# Nanobody design against methylated-DNA--protein-cysteine methyltransferase

The target was a bacterial methylated-DNA--protein-cysteine methyltransferase.

Target sequence: MNYYQYQTVLGLLTICEENDAVIAINVGHYSENKGEKRESELIRRTYKQFVEYLDGKRKVFDLPLSLKGTDFQKQVWQALRDIPYGETRSYKQIAVAIGNPKAVRAVGMANNRNPLLIVVPCHRVIGTDGKMVGYAAGMDKKEFLLRLEGSLL

Starting nanobody, numbered sequentially along the chain: EVQLVESGGGVVQPGGSLRLSCAASGFTEPAKVMYWYRQAAGIERELIAYIVIYGLTWYVDSVKGRFTISRDNSENTMYLQMNSLRAEDTGLYYCARNKNPNSLRVLPEEELPHWGQGTLVTVSS

This is the structural model for those sequences.
């Protein structure tokens, strides 16, 4: 496993890759005892796409991903990836999309455990009344991302 | 001609407060990222805070909880409210912004094109 870090407007971004796939993208403090600090070609490519997204030049990511989690978590995260740039969905809409309409609270928990910030767009999921509800990287970052995408005024 | 002008520095006792201002003029539009740096005597300039559009901010650990960065987009002015000042906060304080106003990159010091004279903050008992 390789990881590398970049200072961004969202804070210290950590990108992790393993077996030629991106496995984690996080902001904030990252435990340095997880793998080798090495800026691989895939990590550089991931960061380049991240910069393009922040600059408004990229709306869709083209990266090899490896989502690590339970089968339910992976279903939720795959459904998140279907939310287009500039759009939002409710937690209920995601629960319906994965064929489990009663699992709204569990969808929220899976959404909060998203391993790939922005690339799996959990920031695009909001409450049914349009209110901001929970975000793993912090609510200030969720609001920033939604305004950047033009889905929040 | 483009200009950044820092003001509001002065002499203050430990535990005191100051509010710094950074006025931008001559730019065609406000930058999405603006920065505060400081430089103590004999030391390299240190990034201490930045502010991004839509209210996102960052602080270096040594000032977190004591300093608050803010901006007035309508007046193209950035502020730094400094509370609970310490002797080690003494130095010249500079503001900076991205050369490309639409960039959301946090640029390293060497890529920032303009540095004013700074405003001096002296914290002494």
């Amino acid at each position: 496993m390789n990881y590398y870090q970049y200072q961004t407007v969202l804070g210290l971004l950590t990108i992790c890759e393993e077996n030629d796939a991106v496995i984690a993208i996080n902001v904030g403090h990252y435990s340095e005892n997880k793998g080798e600090k090495r800026e691989s070609e895939l990590i550089r490519r991931t960061y380049k796409q991240f910069v393009e997204y922040l600059d408004g030049k990229r709306k869709v990511f083209d990266l090899p991903l490896s989502l690590k989690g339970t089968d339910f978590q992976k279903q939720v995260w795959q459904a998140l990836r279907d939310i287009p740039y500039g759009e939002t969905r409710s937690y209920k809409q995601i629960a319906v999309a994965i064929g489990n309409p009663k699992a709204v609270r569990a969808v929220g928990m899976a959404n909060n455990r998203n391993p790939l910030l922005i690339v799996v767009p959990c920031h695009r999921v909001i409450g049914t009344d349009g209110k901001m509800v929970g975000y793993a990287a912090g609510m200030d970052k969720k609001e920033f991302l939604l305004r950047l995408e033009g889905s929040l005024l | 001609e483009v200009q950044l002008v820092e003001s509001g520095g002065g002499v203050v006792q430990p535990g005191g407060s100051l509010r710094l201002s950074c006025a931008a003029s001559g730019f065609t539009e406000p930058a999405k990222v603006m920065y505060w740096y400081r430089q103590a005597a004999g030391i390299e300039r240190e990034l201490i805070a930045y502010i991004v559009i839509y209210g996102l901010t960052w602080y270096v650990d040594s000032v977190k909880g004591r300093f608050t960065i803010s901006r007035d987009n309508s007046e193209n002015t950035m502020y730094l409210q400094m509370n609970s000042l310490r002797a080690e906060d003494t130095g010249l304080y500079y503001c900076a912004r991205n050369k490309n106003p639409n960039s959301l990159r946090v640029l390293p010091e060497e890529e920032l094109p303009h540095w004013g004279q700074g405003t001096l903050v002296t914290v002494s008992s």

All structures and binding outcomes here were computed predictions, not measurements.

## CDR2 and the target surface around V9 and F144

In round 1, the Y to M mutation at binder position 50 boosted predicted affinity. Y50 had hydrogen-bonded to target Q7 and the T8 backbone and rested against V9. M50 only grazed these residues, while binder V33 gained contact with target V9. The flexible methionine may have let its neighbours settle better. This variant became the reference, the running best on which mutations were made and judged.

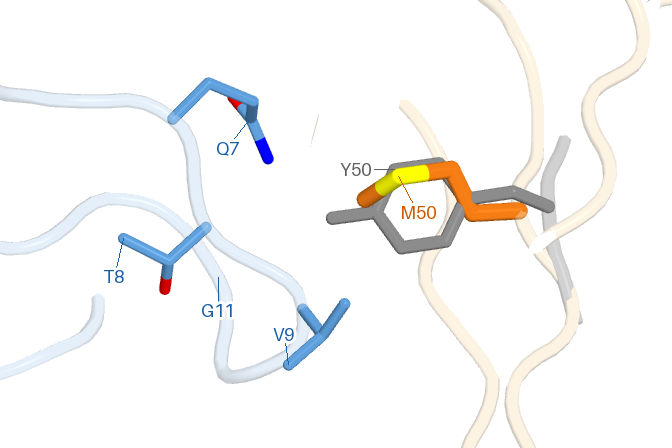
Y to M at position 50, with the old side chain gray, the new one orange, and target Q7, T8, V9 and G11 blue. Here and below, any dashes link polar atoms that lie close in one sampled model; the discussion ignores those that don't recur across predictions.

In round 2, with L to R at position 56, predicted binding went down sharply, and the mutation was dropped. L56 had nestled among target L10, D140, K141 and F144, whereas the variant could not be placed reliably. A long, charged side chain probably suited this partly nonpolar site poorly, despite the nearby aspartate.

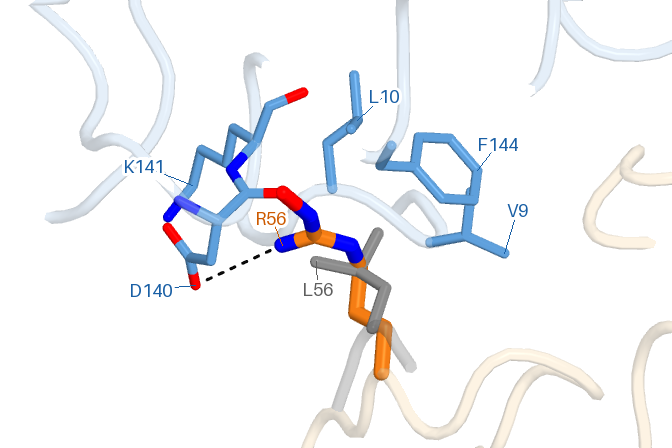
L to R at position 56, with target L10, D140, K141 and F144.

Round 3 combined Y to N at position 54 with W to Y at position 58, and the predicted change in binding was a large decrease. N54 kept the tyrosine's contact with target F144 but lost R147, while Y58 still met target Q7. Binder V52 also parted from target F144, and binder L56 from target L10. The round could not apportion blame, and neither mutation was kept.

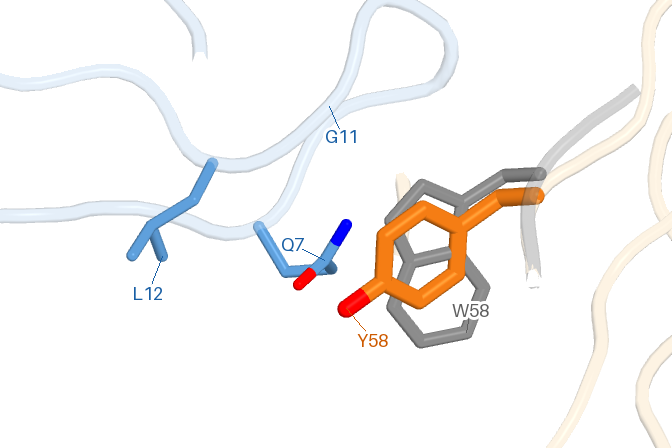
W to Y at position 58, with target Q7, G11 and L12.

In round 4, Y to N at position 54 plus L to T at position 56 severely compromised predicted affinity. No dependable pose emerged, and the reference stood. Both mutations put smaller, polar side chains where the binder had covered target F144, which may have weakened hydrophobic packing.

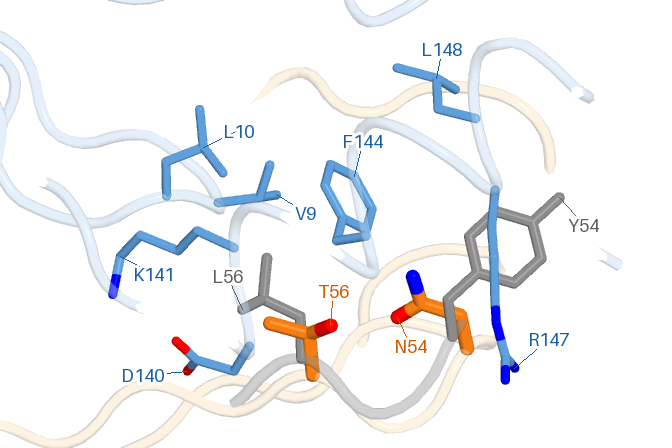
Y to N at position 54 and L to T at position 56, overlaid on the reference pose, with target L10, F144 and R147.

In round 5, with Y to F at position 54, predicted binding went up greatly, making this the new reference. F54 retained target F144 and R147 and added L148, although binder L56 lost target L10. Removing the hydroxyl probably let the ring fit more snugly into this largely nonpolar helical patch.

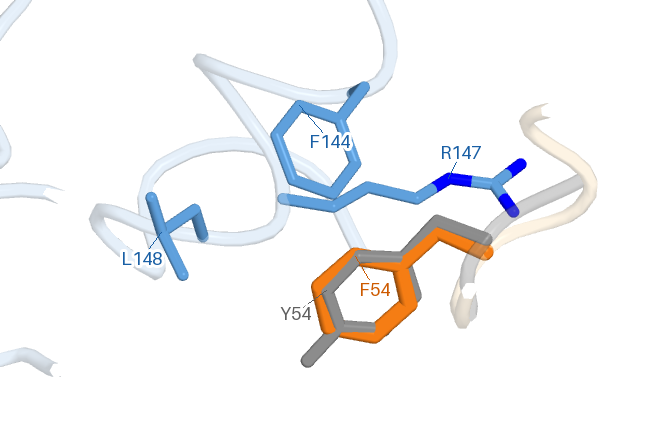
Y to F at position 54, with target F144, R147 and L148.

## CDR3 near target D55, and the CDR2 face

For round 6, S to A at position 103, the computed result was a large decrease in binding. The CDR3 serine had hydrogen-bonded to target D55, which alanine merely brushed. Binder R105 gained a salt bridge to that aspartate, but binder V33 lost target V9, and binder L47 and W58 lost target Q7. The hydroxyl may have helped orient the whole nanobody, and S103 stayed.

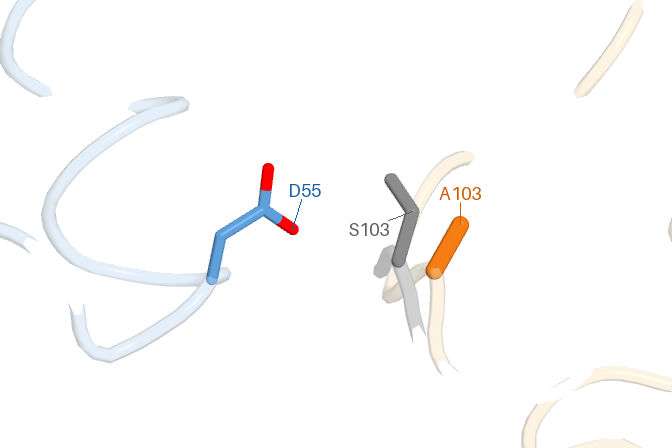
S to A at position 103, with target D55.

In round 7, the L to W mutation at position 56 greatly weakened predicted affinity and was discarded. Leucine had lain against target D140 and F144, but the variant had no trustworthy placement. Tryptophan was perhaps too bulky, suggesting that hydrophobicity alone was not enough here.

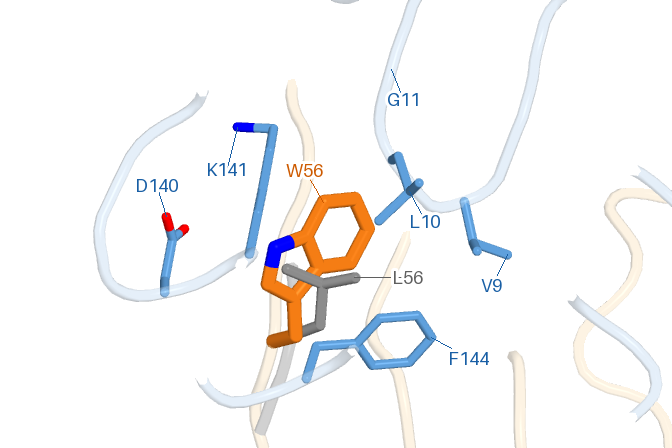
L to W at position 56, with target L10, D140, K141 and F144.

In round 8, with M to Y at position 50, modelled binding fell steeply, so M50 remained. In the reference, methionine leaned on target V9. Tyrosine kept that contact and restored its hydrogen bonds to target Q7 and T8, and binder L56 regained target L10. However, binder V33, L47 and F54 lost target V9, Q7 and L148, respectively. The hydrogen bonds apparently did not repay the packing lost elsewhere.

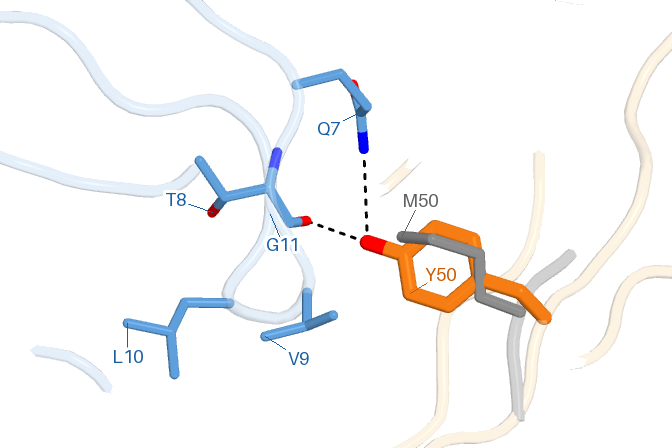
M to Y at position 50, with target Q7, T8 and V9.

For round 9, N to G at position 102, the prediction was a large decrease in binding, and N102 was retained. Both residues only skimmed target D55, so direct contacts did not explain the result. Binder V33, L47 and R105 lost target V9, Q7 and V51, respectively, while binder L56 gained target L10. Glycine may have loosened CDR3.

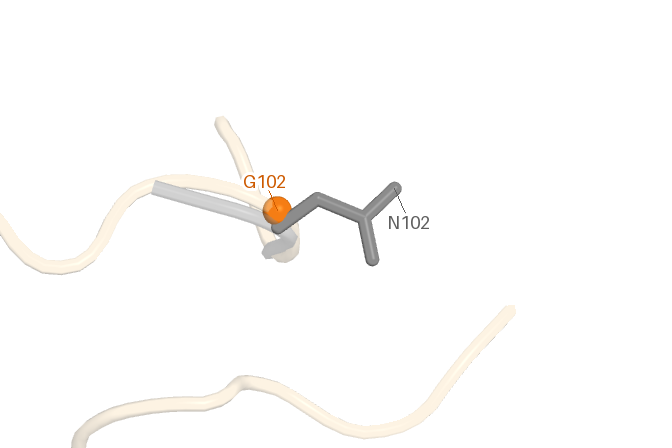
N to G at position 102, with no target residue near enough to be drawn.

In round 10, the F to G mutation at position 54 badly compromised predicted affinity and was rejected. The ring's contacts with target F144, R147 and L148 vanished, and glycine made no lasting replacement. Binder M50 picked up target Q7, apparently too little to offset the uncovered patch.

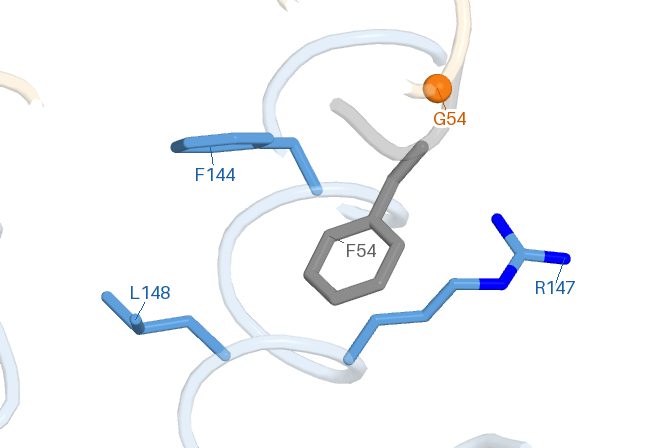
F to G at position 54, with target F144, R147 and L148.

In round 11, with S to I at position 103 and L to F at position 104, predicted binding dropped heavily. In the reference, S103 and the L104 backbone both hydrogen-bonded to target D55, while the leucine side chain met target L54 and F144. The variant gave no reliable pose and was set aside. The missing hydroxyl, the added bulk or both could have been responsible.

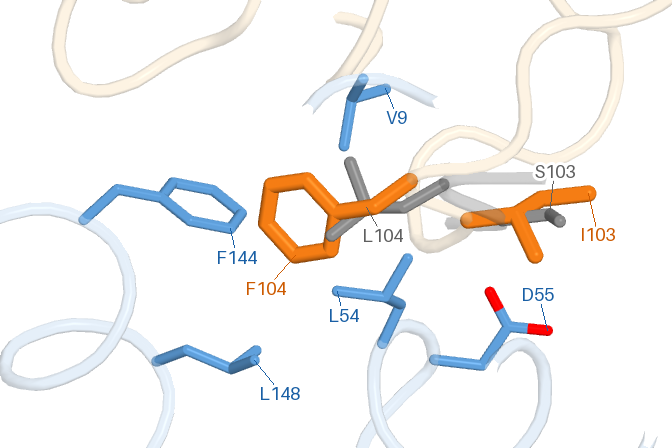
S to I at position 103 and L to F at position 104, with target L54, D55 and F144.

Round 12 paired V to L at position 52 with S to H at position 103, and the computed change was a large decrease in binding. V52 had sat against target V9 and F144, and S103 had bonded to target D55. Either larger replacement might have crowded its site, but the complex was too uncertain to tell. Neither was kept.

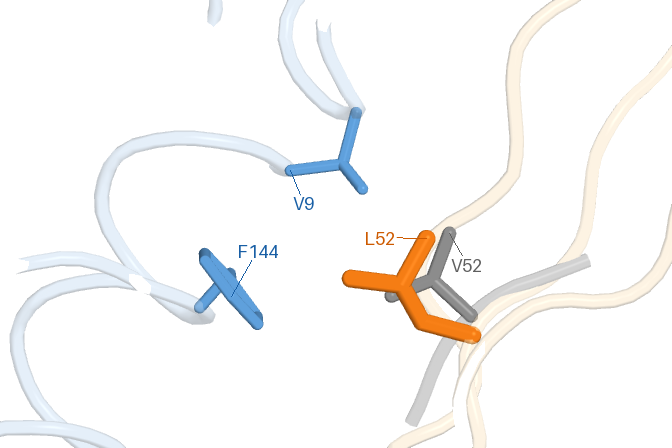
V to L at position 52, with target V9 and F144.

In round 13, the F to N mutation at position 54 sharply reduced predicted affinity, and F54 stayed. Asparagine reached target F144 but no longer R147 or L148, while target Q7 exchanged binder L47 for M50. A small amide probably could not substitute for a broad nonpolar ring.

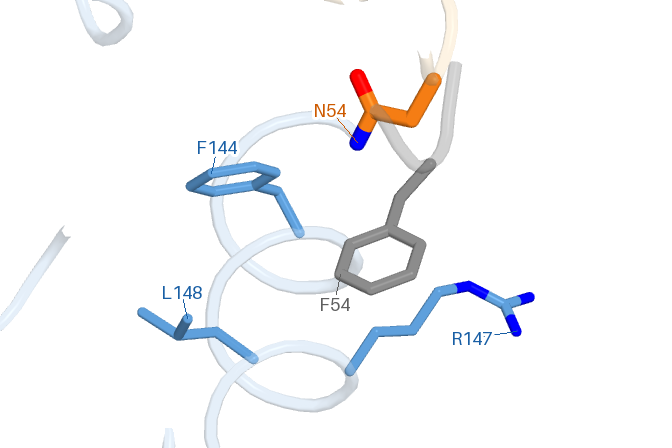
F to N at position 54, with target F144, R147 and L148.

## The target strand at Q7 and helix at V51 to D55

In round 14, with W to Y at position 58, predicted binding went far down, so W58 was retained. This CDR2 tryptophan had covered target Q7 and G11, whereas tyrosine held no stable contact. Binder V33 and L47 lost target V9 and Q7, and binder S103 lost its hydrogen bond to target D55. The larger ring seemed to steady the interface well beyond its own site.

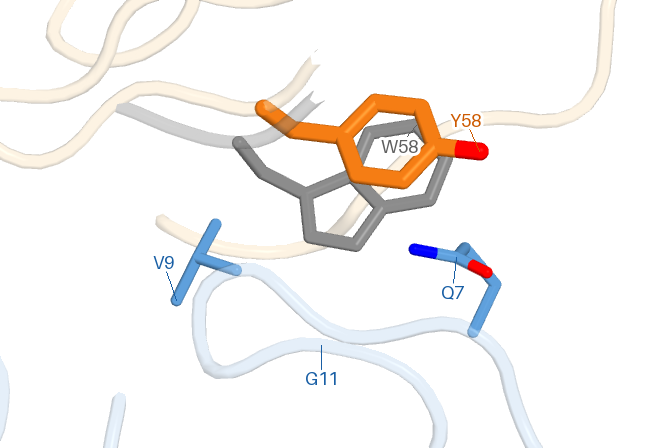
W to Y at position 58, with target Q7, V9 and G11.

For round 15, L to D at position 56 with V to L at position 106, the modelled result was a large decrease in binding. No convincing pose was found, and both were dropped. Aspartate may have been repelled by target D140, which L56 had touched. Leucine may also have overfilled the space V106 occupied against target Q7, T8 and V9.

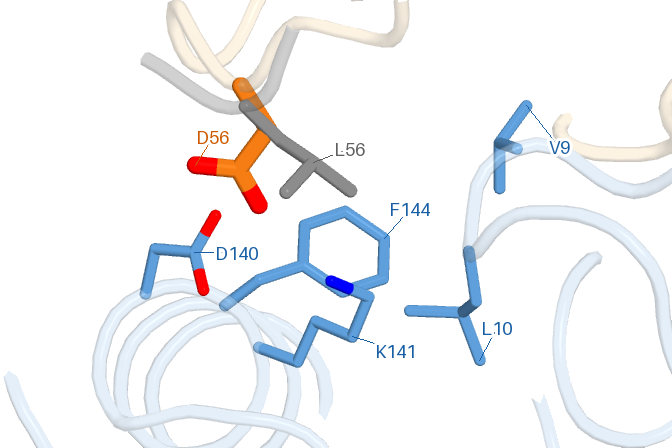
L to D at position 56, overlaid on the reference pose, with target D140, K141 and F144.

In round 16, the S to N mutation at position 103 strongly compromised predicted affinity, leaving the reference unchanged. Although polar, asparagine did not reproduce the hydrogen bond and scarcely reached target D55. As with alanine, binder V33 lost target V9, and binder L47 and W58 lost target Q7. The site appeared to need serine's particular geometry.

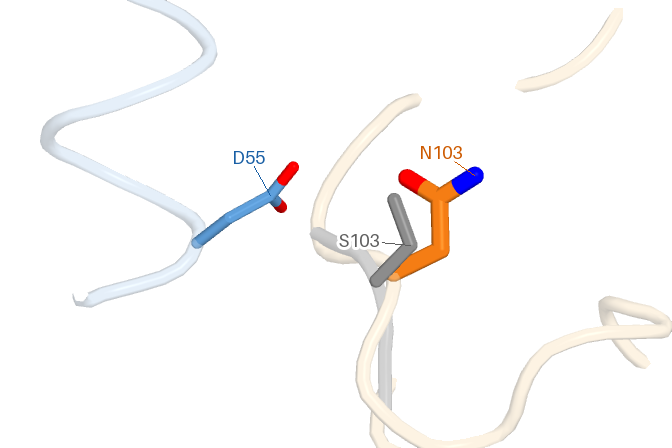
S to N at position 103, with target D55.

In round 17, with R to N at position 105 and L to P at position 107, predicted binding went up, and both mutations were kept. N105 rested on target V51 as arginine had, and neither residue at position 107 made a persistent contact, so contacts did not explain the gain. Proline may have stiffened CDR3, but neither mutation was tested alone.

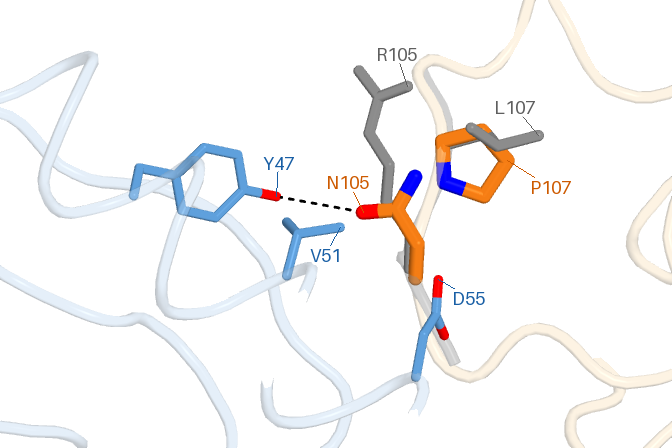
R to N at position 105 and L to P at position 107, with target Y47, V51 and D55.

## The whole interface

The best design came from round 17 and carried M50, F54, N105 and P107. It was predicted to bind far better than the starting nanobody, with a confidently modelled interface.

Final sequence: EVQLVESGGGVVQPGGSLRLSCAASGFTEPAKVMYWYRQAAGIERELIAMIVIFGLTWYVDSVKGRFTISRDNSENTMYLQMNSLRAEDTGLYYCARNKNPNSLNVPPEEELPHWGQGTLVTVSS

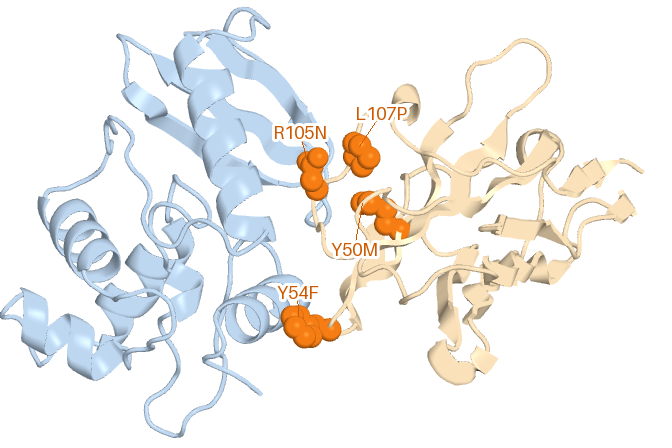
The final complex, with the target pale blue, the binder pale orange, and side chains that differ from the start as orange spheres.

The predictions favored closely fitted, nonpolar side chains around target V9 and F144. Binder position 54 did best with phenylalanine, spanning target F144, R147 and L148, and position 50 preferred methionine to tyrosine. Binder V33, V52 and V106 also met target V9, while binder V52, L56 and L104 surrounded target F144. At target Q7, the favored binder had a large ring, W58, alongside framework L47.

The favored polar anchor was a small hydroxyl side chain, binder S103, which joined the L104 backbone in hydrogen-bonding to target D55. Elsewhere in CDR3, the predictions supported keeping N102 and adopting N105 and P107 together.

They argued against small or more polar residues at position 54, arginine or tryptophan at 56, tyrosine at 50 or 58, glycine at 102, and replacing S103. Larger residues at 52, 104 and 106, and threonine or aspartate at 56, appeared only in unsuccessful pairs, so their individual effects remained uncertain.